The target is a minor tail protein, with the sequence: MSIQKPAVGRIVHYQSYGTPKGEYLPEPRAAVITAIPELLPEQPNSGPEGYVPSVSLAILNPTGMFFNEYVPYADEPTPGHWNWPPRV

The starting minibinder has the sequence: SEKELERRLKRELIAEAKKELAELKRKAKKNKAYKKNVRLLKKVIKLVKKKNIPAQTSQNLFEKLNQVKESKSVRRKQHILKQMVKMVEAQ

All structures here are predicted, and every binding outcome is computed from their interfaces rather than measured.

The first variant, with aspartate in place of the binder's Gln56, is predicted to be a stronger binder than the starting design. On helix 3, the glutamine lies against target Asn61 and hydrogen-bonds to target Thr63. Aspartate keeps that bond but rests on target Phe66. Binder Gln59 gains a hydrogen bond to target Arg29, while binder Gln67 loses one to target Asn68. A shorter, acidic side chain may suit this site, and the edit is carried forward.

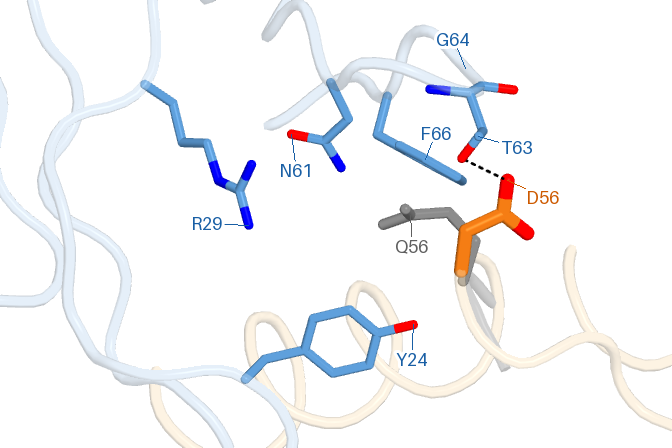
Aspartate (orange) in place of binder Gln56 (gray), with target residues including Arg29, Asn61, Thr63 and Phe66 in blue. These views use one predicted model apiece and draw its polar contacts as dashes; the discussion ignores those that don't recur across predictions.

Relative to the running best, a design with alanine in place of binder Leu9 is expected to bind far worse. From helix 1, leucine covers target Thr19 and Glu23, whereas alanine touches only target Tyr24. The lost nonpolar bulk probably outweighs gains elsewhere, including a salt bridge between binder Asp12's counterpart in this design, Glu12, and target Lys21. Leucine stays.

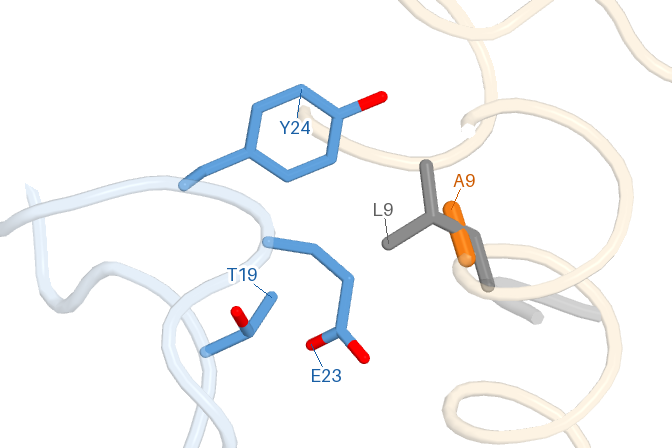
Alanine in place of binder Leu9, with target Thr19, Glu23 and Tyr24.

With glutamate in place of binder Asp56 and phenylalanine in place of binder Gln83, the complex shows impaired predicted binding. Glutamate hydrogen-bonds to target Asn61, Thr63 and the Gly64 backbone. On helix 4, phenylalanine gives up the glutamine's hydrogen bond to target Glu69 and only grazes target Phe67. Either edit could be responsible, and neither is kept.

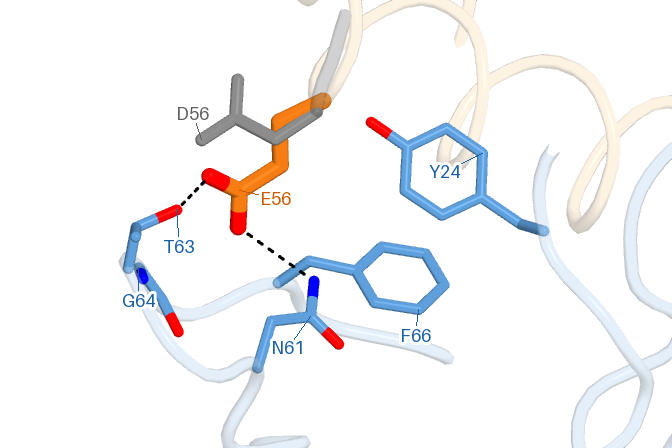
Glutamate in place of binder Asp56, with target Asn61, Thr63, Gly64 and Phe66.

The variant with lysine in place of binder Leu9, set against the running best, is a far weaker binder in the prediction. It cannot be placed reliably on the target, so its contacts are unknown. The patch at target Thr19 and Glu23 appears to need leucine's nonpolar bulk, even though the glutamate might seem to invite a positive charge. The edit is dropped.

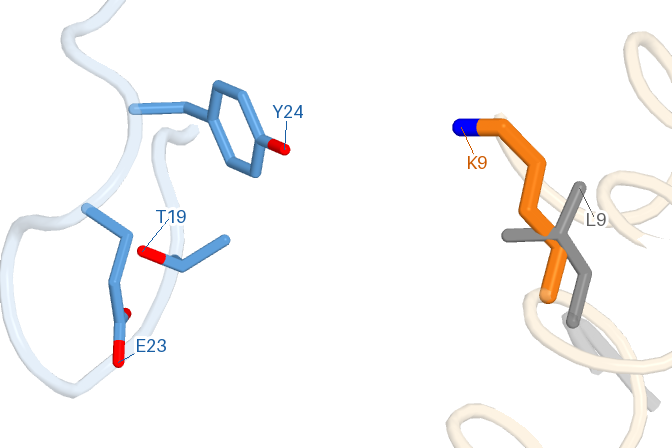
Lysine in place of binder Leu9, with target Thr19, Glu23 and Tyr24.

Relative to the running best, a design with valine in place of binder Arg75 is expected to bind about the same. Valine preserves this helix 4 position's contact with target Pro41 and Glu42 but loses the hydrogen bond to the proline's backbone. That bond seems to contribute little, and the running best is unchanged.

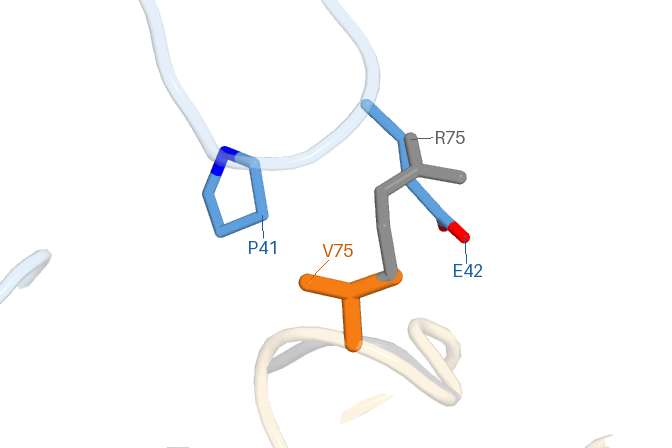
Valine in place of binder Arg75, with target Pro41 and Glu42.

With leucine in place of binder Arg76, the complex shows improved predicted binding. Both side chains reach from helix 4 to target Pro41 and Tyr70, although only arginine hydrogen-bonds to the tyrosine's backbone. Leucine plausibly suits these two rings because it covers them without drawing a charged group out of water. It joins Asp56 in the running best.

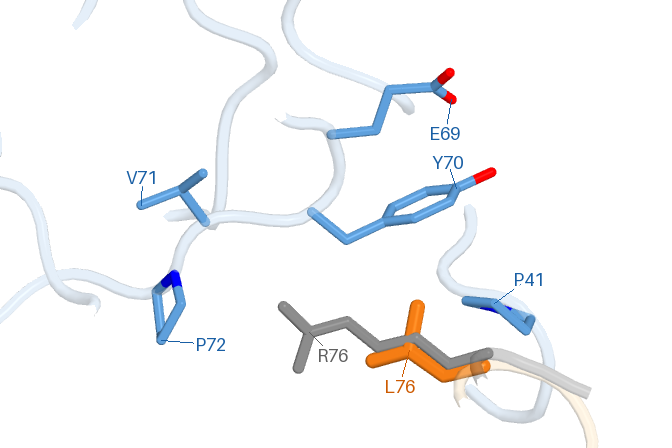
Leucine in place of binder Arg76, with target Pro41, Glu69 and Tyr70.

The variant with phenylalanine in place of binder Leu76 is computed to be a weaker binder than the running best. It meets the same target residues, Pro41 and Tyr70, so the contacts do not explain the loss. A large, rigid ring may fit less well than the branched leucine, which is retained.

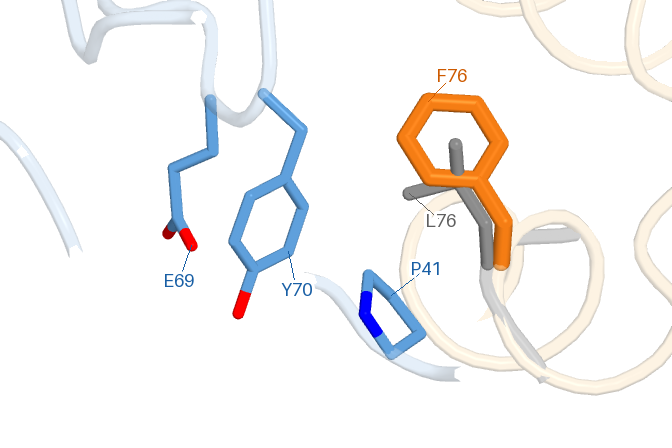
Phenylalanine in place of binder Leu76, with target Pro41, Glu69 and Tyr70.

Relative to the running best, tryptophan in place of binder Glu70 is expected to give much the same binding. Either residue lies against target Tyr17 from helix 3, and binder Gln67 gains a hydrogen bond to the backbone of target Glu69. The added aromatic surface brings no evident benefit and is not adopted.

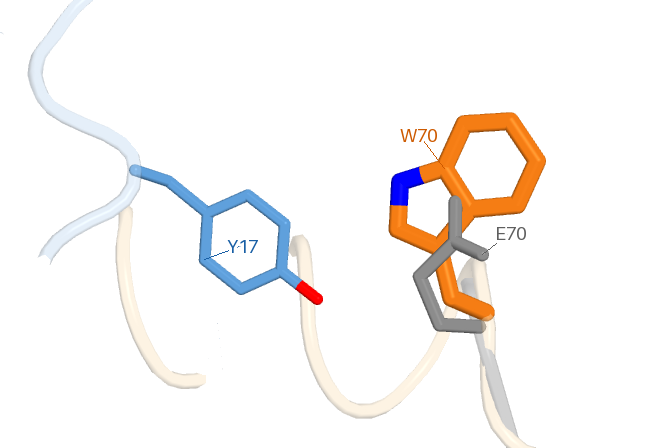
Tryptophan in place of binder Glu70, with target Tyr17.

With lysine in place of binder Arg8 and alanine in place of binder Val74, the complex shows essentially unchanged predicted binding. Lysine maintains the salt bridge from helix 1 to target Glu23, while alanine on helix 4, like valine, only brushes target Glu42. The interface chemistry is largely conserved, and neither edit is carried forward.

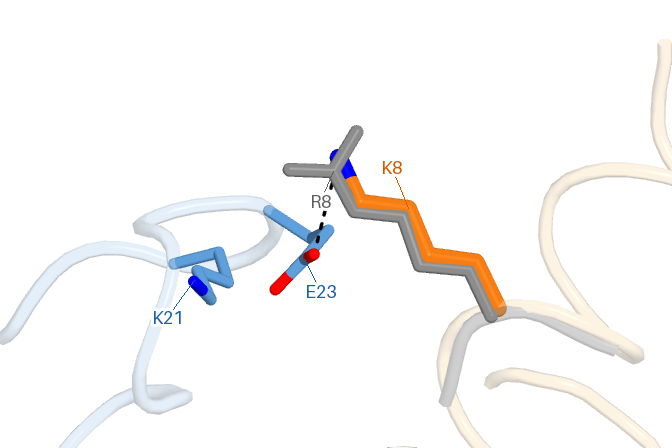
Lysine in place of binder Arg8, with target Lys21 and Glu23.

The variant with methionine in place of binder Gln59, set against the running best, is modelled as a roughly equivalent binder. This helix 3 position stays against target Tyr24 and trades a hydrogen bond to target Arg29 for packing against target Asn61. The two effects may cancel, and glutamine remains.

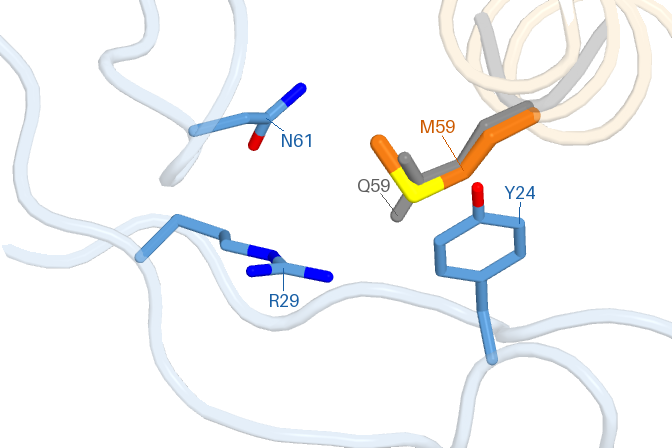
Methionine in place of binder Gln59, with target Tyr24, Arg29 and Asn61.

Relative to the running best, a design with glutamine in place of binder Asp56 is expected to bind worse. In the current model, aspartate only skims target Asn61, Thr63, Gly64 and Met65, while glutamine recovers its original packing against Asn61 and hydrogen bond to Thr63. These contacts do not account for the result, but it agrees with the first trial, and aspartate stays.

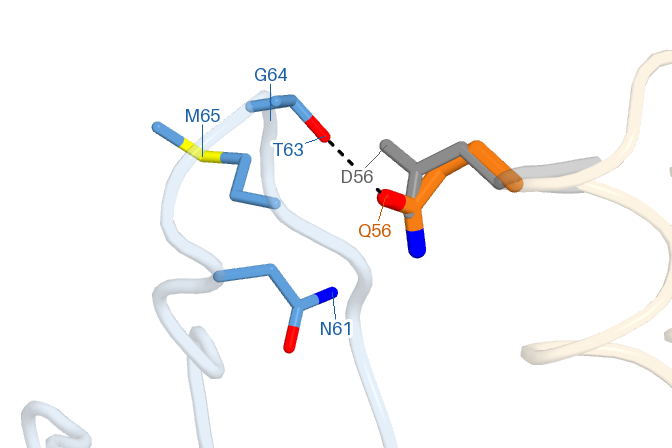
Glutamine in place of binder Asp56, with target Asn61, Thr63, Gly64 and Met65.

With leucine in place of binder Asn60, the complex shows impaired predicted binding. Both residues sit on helix 3 against target Phe66, ordinarily a good partner for leucine. However, alongside new contacts with target Tyr24, packing is lost between binder Glu16 and target Pro20 and between binder Glu63 and target Tyr14. Leucine may shift how the binder is seated, and asparagine is kept.

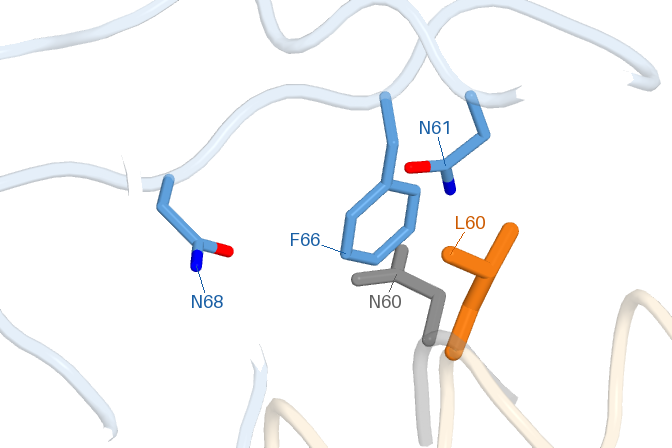
Leucine in place of binder Asn60, with target Asn61, Phe66 and Asn68.

The variant with isoleucine in place of binder Gln83 is predicted to be about as strong a binder as the running best. Isoleucine cannot make the hydrogen bond to target Glu69 and scarcely reaches that residue. New hydrogen bonds from binder Asp56 to target Thr63 and from binder Gln67 to the target Glu69 backbone may compensate. The edit is not adopted.

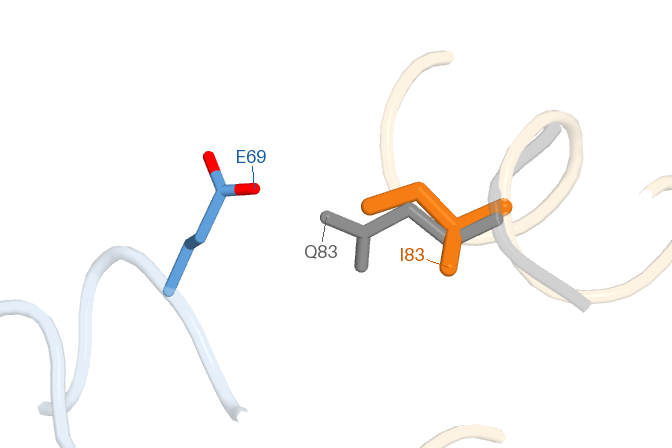
Isoleucine in place of binder Gln83, with target Glu69.

Relative to the running best, a design with aspartate in place of binder Glu12 and lysine in place of binder Gln83 is expected to bind better. On helix 1, aspartate remains against target Lys21 and near the like charge of target Glu23. Lysine turns the hydrogen bond with target Glu69 into a salt bridge. Among other shifts, binder Asn60 gains a hydrogen bond to target Asn68, and binder Arg8 loses its salt bridge to target Glu23. The new charge pair is a plausible source of the gain, but neither edit is tested alone. Both are carried forward.

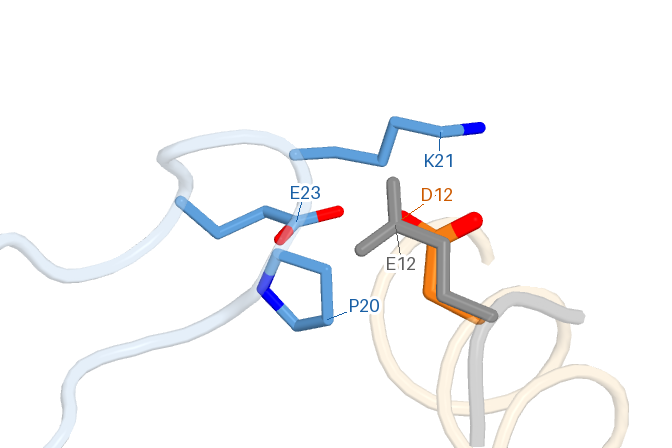
Aspartate in place of binder Glu12, with target Pro20, Lys21 and Glu23.

With glutamine in place of binder Asp56 in this new running best, the complex shows impaired predicted binding. Glutamine keeps the hydrogen bond to target Thr63 but loses aspartate's packing against that residue and target Phe66. Binder Phe62 and Met87 also lose contact with target Pro20 and Phe66, respectively. The shorter, acidic residue may let the surrounding interface settle more closely, and it is again retained.

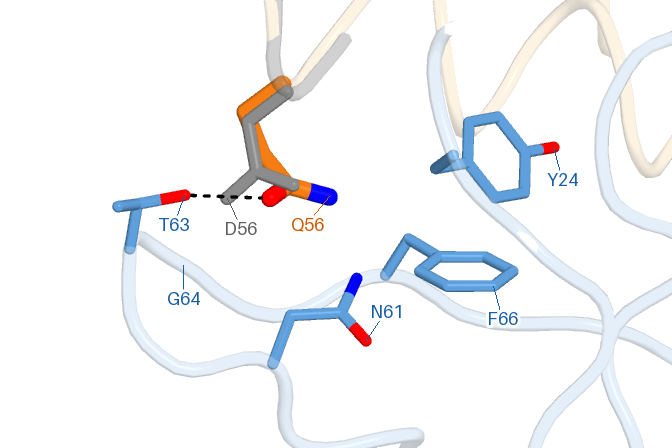
Glutamine in place of binder Asp56, with target Tyr24, Asn61, Thr63 and Phe66.

The variant with leucine in place of binder Glu63, set against the running best, is predicted to be a far weaker binder. From helix 3, glutamate lies against target Tyr14, Ser16 and Tyr17, and hydrogen-bonds to Tyr14 and to the target backbone at Tyr17 and Gly18. Leucine touches target Tyr14 and Asn68, but its side chain can form none of these bonds. Losing this network probably explains the large decline, and the edit is dropped.

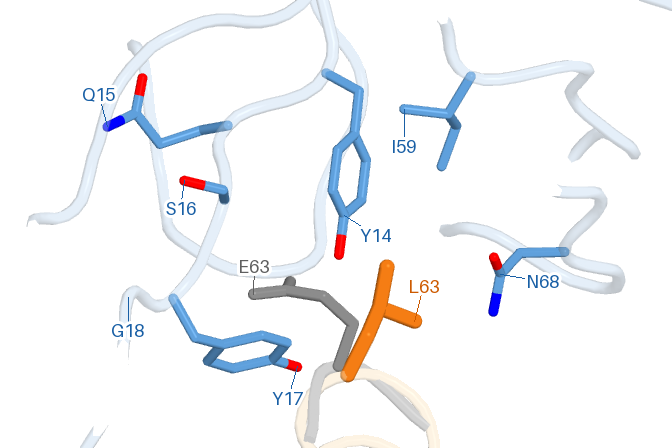
Leucine in place of binder Glu63, with target Tyr14, Ser16, Tyr17, Gly18 and Asn68.

The best design overall has aspartate in place of both Glu12 and Gln56, leucine in place of Arg76 and lysine in place of Gln83. It is predicted to bind far better than the starting design, and its sequence is: SEKELERRLKRDLIAEAKKELAELKRKAKKNKAYKKNVRLLKKVIKLVKKKNIPADTSQNLFEKLNQVKESKSVRLKQHILKKMVKMVEAQ

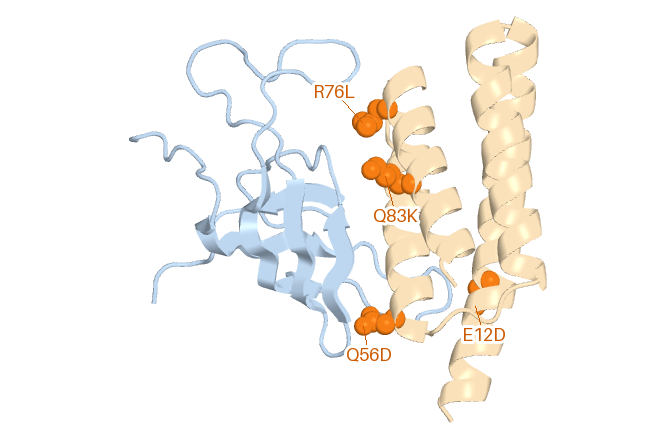
The whole final complex, with the target pale blue, the binder pale orange and the side chains that differ from the start as orange spheres.

Against this target, the predictions favor a binder anchored by Leu9, which brings nonpolar bulk to the loop around target Glu23 and Tyr24, and by Glu63, which hydrogen-bonds to target Tyr14 and the nearby backbone. They prefer aspartate to glutamine at binder position 56, beside target Thr63, and a medium-sized aliphatic residue at position 76, against target Pro41 and Tyr70. Lysine at binder position 83, opposite target Glu69, is favored in combination with aspartate at position 12. Binder positions 8, 59, 70, 74 and 75 tolerate the replacements tried.

The predictions argue most strongly against a small or positively charged residue at binder position 9 and a nonpolar one at position 63. They also disfavor leucine at position 60 and phenylalanine at position 76, so an aromatic neighbor on the target is not sufficient reason to add hydrophobic bulk.